Engineer: The surface our minibinder covers on Flagellar assembly protein H, from Eubacteriales, is a patch of helices and a connecting loop.

The target sequence is: MVLEGFDQEAYEKAMKKEGYEDGYQDGKKEEQERGICGLIHSLKEFDIPKGQILQKLQDTYELTEEEARGCIEKYW

The starting binder is: DEENRDFRHKINNFKVISEIILESTDSKEIKKAAEAAYEETKKLLKQPLSEEDLKEVIKDIRKALKELVKKFFKA

Predicted starting complex, target first:
Amino acid sequence: MVLEGFDQEAYEKAMKKEGYEDGYQDGKKEEQERGICGLIHSLKEFDIPKGQILQKLQDTYELTEEEARGCIEKYW
Amino acid sequence: DEENRDFRHKINNFKVISEIILESTDSKEIKKAAEAAYEETKKLLKQPLSEEDLKEVIKDIRKALKELVKKFFKA
Repeated sequence: MVLEGFDQEAYEKAMKKEGYEDGYQDGKKEEQERGICGLIHSLKEFDIPKGQILQKLQDTYELTEEEARGCIEKYW
Repeated sequence: DEENRDFRHKINNFKVISEIILESTDSKEIKKAAEAAYEETKKLLKQPLSEEDLKEVIKDIRKALKELVKKFFKA
């Protein structure tokens, strides 16, 4: 904390901005997670082989193979 | 509108299924049908449709895609 030039209003504005950005990123990640879950369930409903599901998750959501495999394990 | 968003997710997933078929088949008949489904889903994602219209379209596309996937994966 810098003691010289402390501005209560600027401090409060920075806290609001930080909270807004965190909420935006959390909302975006949550929406992406719902999309991933829905895609896995849709492809499973159509009996698409897991290998193709794994590939499409990586392509559609820009996931690594490890991340996509984890998503399949989590939502299968 | 959360329900409209859910319908759009389903349409996008149908588009992904169409893409999988297009990437996987050598059959001209299956390719043509999958291309039609792909273009229809892509068009629907660009248009504002009522929830009632979306429900009916989703039902029709799901039925068509299930038959197509059945033909493709059935040896």

How do they meet?

Analyst: Binder helices 1 and 3 cover the target's hydrophobic Leu39, Leu43, Phe46 and Ile48, along with its charged Glu45 and Lys56. All structures here are computed, and the binding outcomes are calculated from them rather than measured.

Engineer: Take F14L/I17K, in helix 1. Phe14 rests against the target's Phe46, and Ile17 against its Leu43 and Phe46. What happens?

Analyst: This mutant is a far poorer predicted binder than the start, with no reliable placement on the target. Burying lysine's charge among hydrophobic groups is a plausible cause, though F14L may contribute.

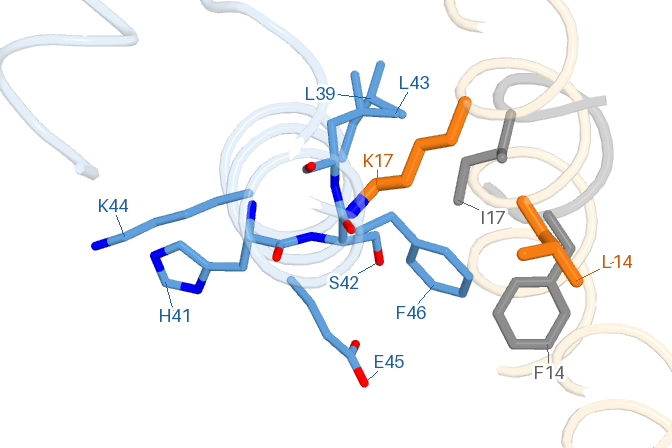
I17K and F14L laid onto the earlier pose, with old side chains gray, new ones orange and target residues, including Leu43 and Phe46, blue. Only one of the repeated predictions is pictured each time, with dashes for its possible hydrogen bonds; the text goes by what most predictions agree on, which may be fewer bonds.

Engineer: And F14E/I20L/V69W? Phe14 touches target Phe46, Ile20 meets target Ile48 and Lys56, and helix 3's Val69 meets target Phe46 and Ile48.

Analyst: It is a poorer predicted binder, so the start remains the running best. Its pose is uncertain; added charge or bulk beside target Phe46 may fit badly.

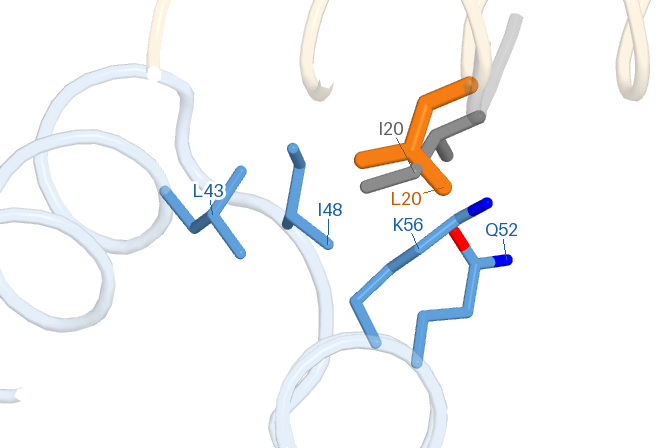
I20L with target Leu43, Ile48, Gln52 and Lys56.

Engineer: What about V16I/E51A? Val16 in helix 1 lies against target Leu39 and Lys56, while Glu51 in helix 3 has no lasting target contact.

Analyst: That gives a better predicted binder, which becomes the running best. The pose shifts, Ile16 keeps the same partners, and Ala51 stays off the interface. The larger isoleucine may fill space better, but the replacements' effects can't be separated.

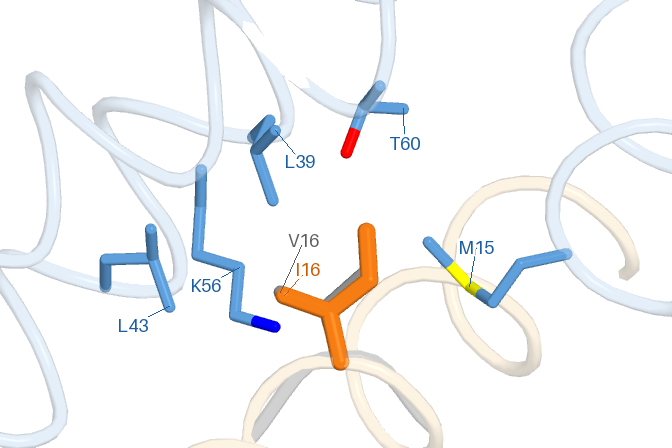
V16I near target Leu39 and Lys56, with the old binder laid onto the new pose.

Engineer: In E19Y/K66R, helix 1's Glu19 starts with a salt bridge to target Lys56. Helix 3's Lys66 bridges to target Glu45 and leans on target Phe46. How does it fare?

Analyst: It is a much poorer predicted binder and is dropped. No dependable pose emerges, so contacts can't tell us why.

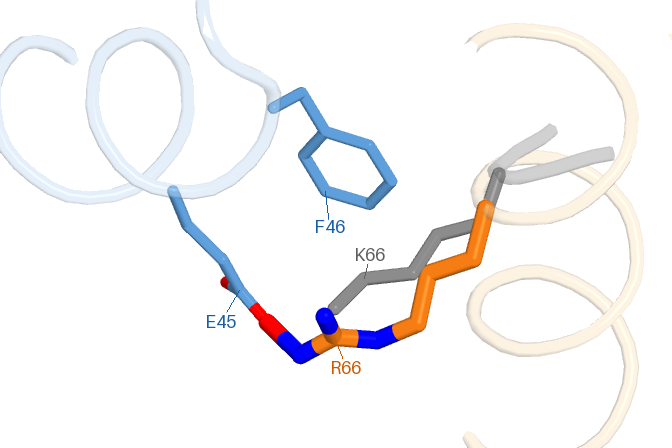
K66R beside target Glu45 and Phe46.

Engineer: And D6Q/E19D/L65V? Asp6 in helix 1 grazes target Arg34, Glu19 pairs with target Lys56, and Leu65 in helix 3 touches target Phe46.

Analyst: A far poorer predicted binder results, again without a trustworthy pose. Aspartate and valine are shorter than the residues they replace and may fall short of their partners.

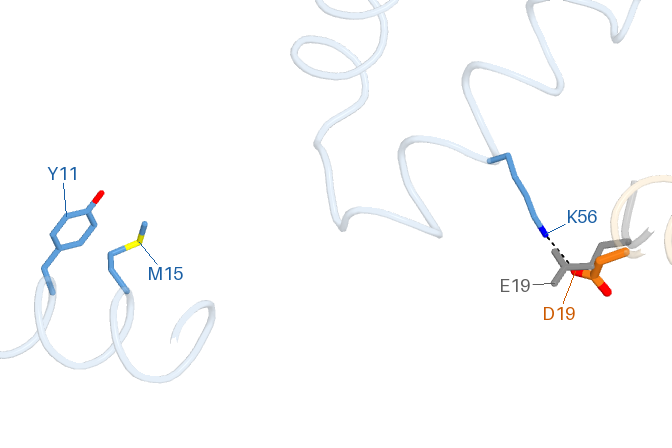
E19D with target Tyr11, Met15 and Lys56.

Engineer: Consider E2Q/S24N/K43A. In helix 1, Glu2 forms a salt bridge with target Arg34 and Ser24 hydrogen-bonds to target Gln52. The binder's Lys43, in helix 2, has no consistent target partner.

Analyst: This is a far better predicted binder, and all three replacements carry forward. Gln2 lies against target Arg34, Asn24 keeps the hydrogen bond, and Ala43 remains unengaged. The pose shifts, and binder Lys66 gains a hydrogen bond to target Glu45's backbone. Better overall seating may explain the gain.

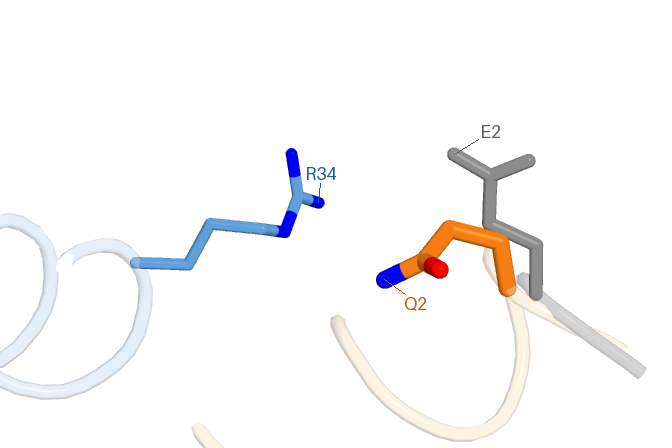
E2Q beside target Arg34.

Engineer: What of N24S/R62W? Asn24 bonds to target Gln52, and helix 3's Arg62 has a salt bridge to target Glu45.

Analyst: Against the running best, it is a poorer predicted binder. Ser24 only brushes its partner. Trp62 hydrogen-bonds to target Glu45 and touches target Phe46, while binder Lys66 loses its packing against that glutamate. Giving up a charge pair and position 24's hydrogen bond could both matter.

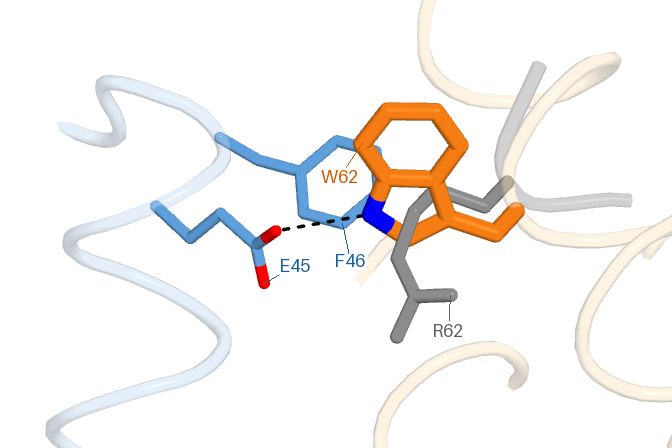
R62W with target Glu45 and Phe46.

Engineer: And R5K/N24K? Arg5 in helix 1 skims target Glu31, and Asn24 has its bond to target Gln52.

Analyst: The mutant is a far poorer predicted binder. Lys5 gains a salt bridge to target Glu31, but Lys24 scarcely reaches target Gln52. The binder also loses Glu23's bridge to target Lys56, Lys66's backbone bond and Phe73's contact with target Asp47. A peripheral charge pair apparently can't offset those losses.

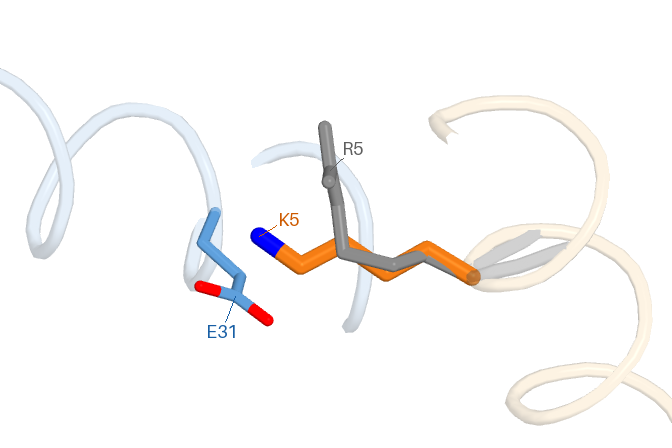
R5K near target Glu31, with the old binder laid onto the new pose.

Engineer: How about I20M/N24L, where Ile20 touches target Lys56 and Asn24 bonds to target Gln52?

Analyst: That makes a poorer predicted binder. Met20 adds contact with target Ile48, but Leu24's side chain can't hydrogen-bond. Binder Glu19 and Glu23 lose their bridges to target Lys56, and binder Lys66 its backbone bond. The polar losses may outweigh the extra packing.

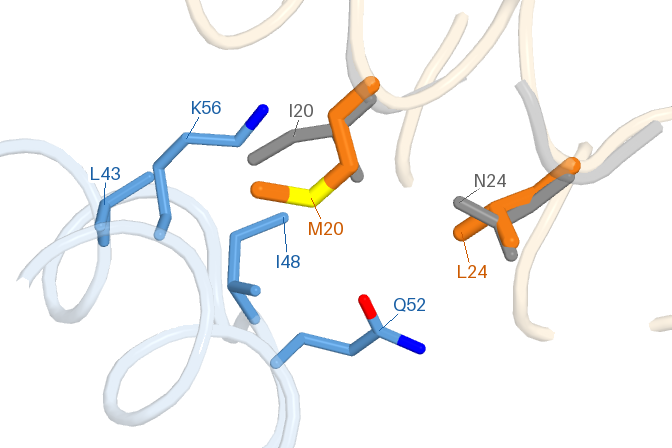
I20M and N24L near target Ile48, Gln52 and Lys56, with the old binder laid onto the new pose.

Engineer: Take H9E/K66R. His9 in helix 1 lightly touches target Glu31, Gly35 and Tyr61. Lys66 meets target Phe46 and holds target Glu45 through packing, charge and the backbone bond.

Analyst: It is a much poorer predicted binder. Glu9 makes only glancing contacts. Arg66 keeps the salt bridge and the ring contact, but loses the rest. Arginine's broad tip may fit less well, or Glu9 may be repelled by target Glu31.

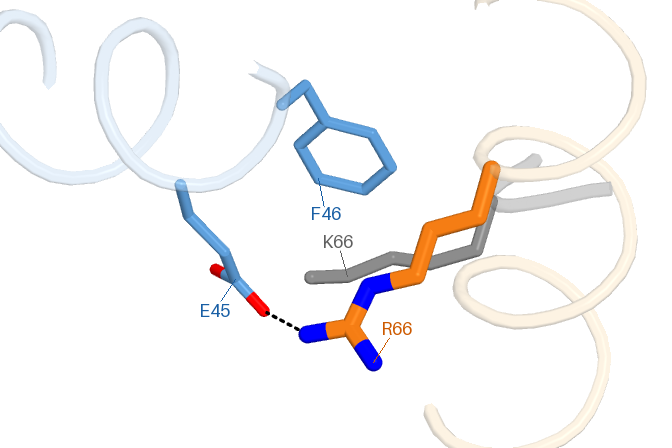
K66R alongside target Glu45 and Phe46.

Engineer: And I20L/N24Q/L65F? The old residues contact the target's Lys56, Gln52 and Phe46, respectively.

Analyst: The running best stands, since this is a poorer predicted binder. Those contacts survive, Leu20 adds target Ile48, and binder Arg5 pairs with target Glu31. Binder Ile16 does lose target Leu39, but the contacts offer no clear explanation.

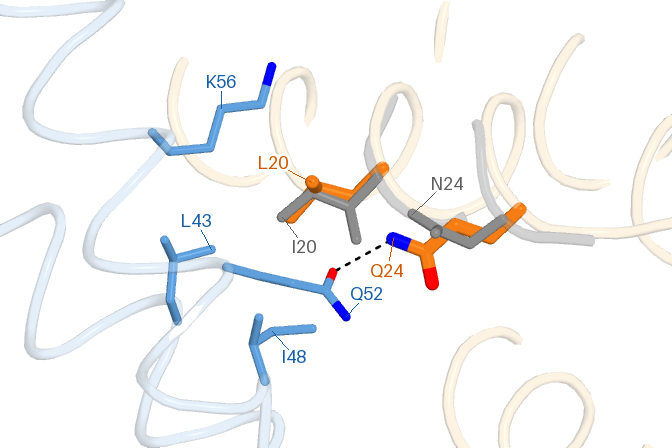
I20L and N24Q with target Ile48, Gln52 and Lys56.

Engineer: What about F72Q/K74Y, at the end of helix 3? Neither old residue contacts the target consistently.

Analyst: It is a better predicted binder and the new running best. Gln72 stays off the interface, while Tyr74 lies against target Asp47 and hydrogen-bonds to its backbone. Binder Ile20, Arg62 and Val69 gain target Leu43, Phe46 and Ile48, respectively, although binder Lys66's backbone bond and Phe73's contact with target Asp47 go. Tyrosine may anchor the loop, though it never appears as a lone replacement.

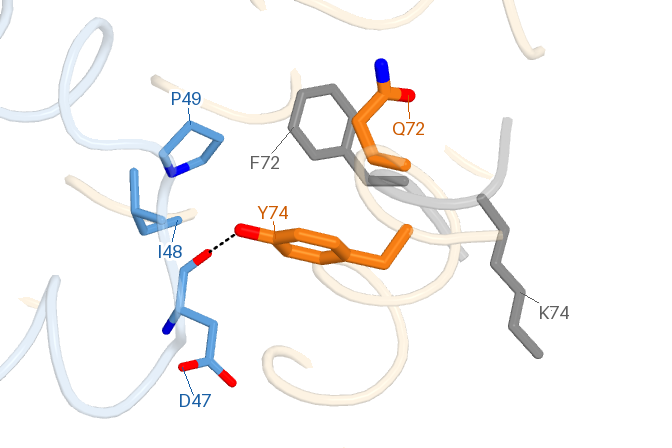
K74Y and F72Q near target Asp47, Ile48 and Pro49, with the old binder laid onto the new pose.

Engineer: And F14Y/I16K? Phe14 touches target Phe46, and Ile16 touches target Leu39 and Lys56.

Analyst: This is about as good a predicted binder, and it isn't kept. Both positions retain their partners, Lys16 adds target Thr60, and binder Lys66 loses its salt bridge. Tyrosine's ring and lysine's hydrocarbon stem probably preserve the packing.

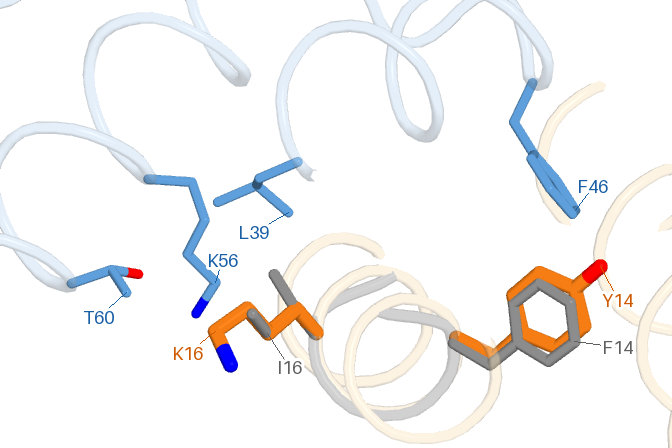
I16K and F14Y with target Leu39, Phe46, Lys56 and Thr60.

Engineer: How does N12G/E19Q do? Asn12 in helix 1 has no regular target partner, and Glu19 lies along target Lys56 in a salt bridge.

Analyst: As a predicted binder it is roughly unchanged, so the running best stays. The pose shifts, Gly12 remains unengaged, and Gln19 hardly meets the lysine. That bridge seems dispensable here, perhaps because binder Glu23 pairs with the same residue.

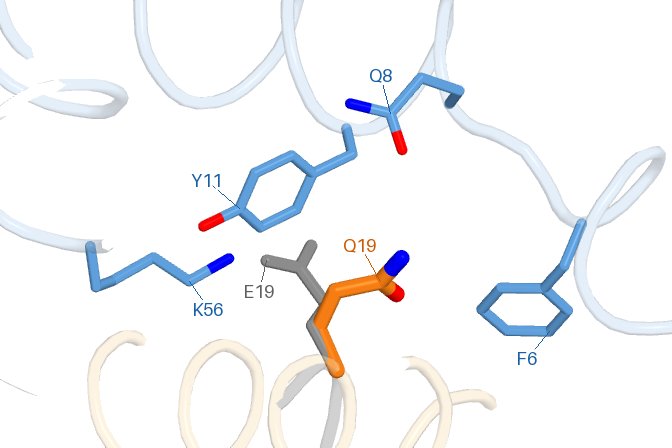
E19Q near target Tyr11 and Lys56, with the old binder laid onto the new pose.

Engineer: Consider I17S/E23D/R62K. Ile17 meets target Leu43 and Phe46, helix 1's Glu23 bridges to target Lys56, and Arg62 engages target Glu45 and Phe46.

Analyst: Together they make a far poorer predicted binder. Lys62 keeps its partners, but Ser17 loses target Leu43, Asp23 has no stable contact, and binder Lys66 lets go of target Glu45. Serine likely underfills the hydrophobic patch, and aspartate may lack the reach.

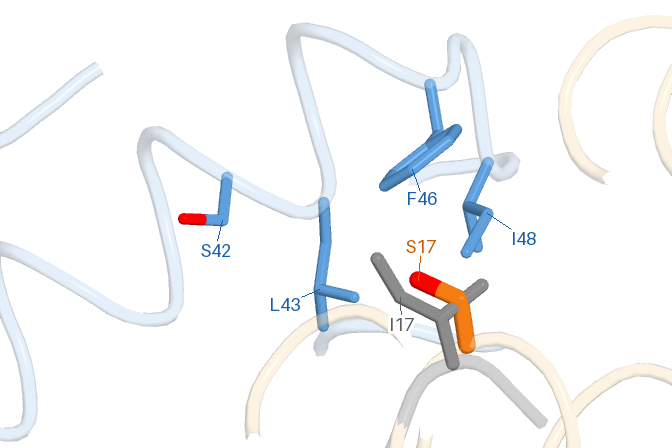
I17S with target Ser42, Leu43, Phe46 and Ile48.

Engineer: And I16F/I17L/Y74L? Ile16 touches target Leu39 and Lys56, Ile17 touches target Leu43 and Phe46, and Tyr74 bonds to target Asp47's backbone.

Analyst: That mutant is a much poorer predicted binder. Phe16 adds target Thr60, and binder Leu17 and Phe73 reach target Ile48 as binder Ile20 loses it. Leu74 only grazes the loop, and binder Lys66 loses target Glu45. The missing tyrosine hydroxyl and rearranged packing may both contribute.

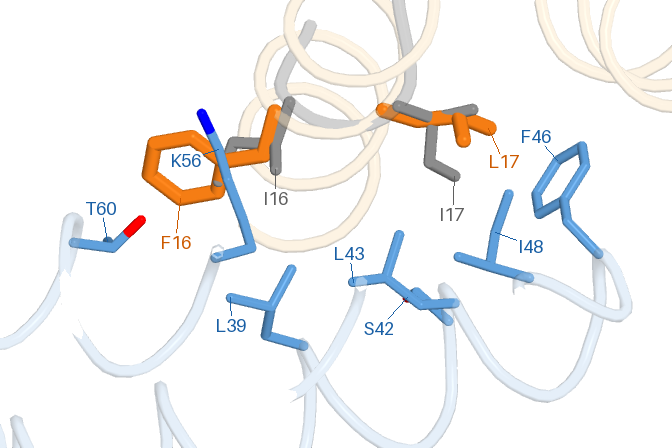
I17L and I16F with target Leu39, Leu43, Phe46 and Ile48.

Engineer: Which design is best overall?

Analyst: The one carrying E2Q/V16I/S24N/K43A/E51A/F72Q/K74Y, a far better predicted binder than the start, with a confidently modelled interface.

Its sequence is: DQENRDFRHKINNFKIISEIILENTDSKEIKKAAEAAYEETKALLKQPLSAEDLKEVIKDIRKALKELVKKQFYA

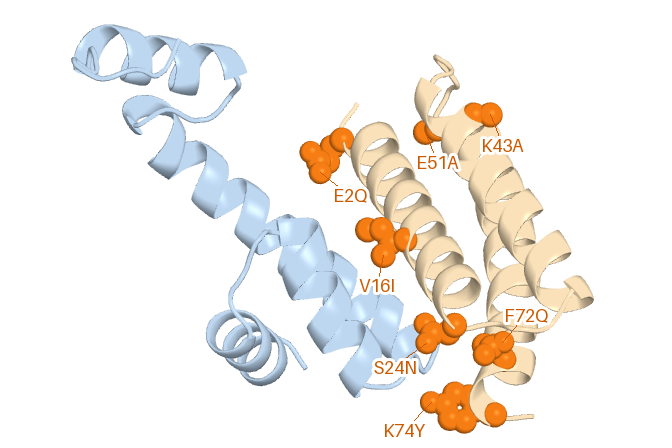
The whole final complex, with the target pale blue, the binder pale orange and side chains that differ from the start as orange spheres.

Engineer: So what does this target want from a binder?

Analyst: The predictions favor hydrophobic cover for its Leu39, Leu43, Phe46 and Ile48, supplied by the binder's isoleucines at 16, 17 and 20, an aromatic ring at 14, Leu65 and Val69. Lysine appears tolerated at 16.

Around that core, they favor polar partners with suitable reach: binder Asn13 for target Ser42, Glu23 for target Lys56, Asn24 for target Gln52, and Arg62 and Lys66 for target Glu45. At the loop, binder Phe73 covers target Pro49, and Tyr74 bonds to the backbone of target Asp47.

They lean against charged or small polar residues at binder position 17, shortening Glu23, replacing Asn24, arginine at 66 and leucine at 74. Each of those replacements comes with others, so the individual warnings remain inferences.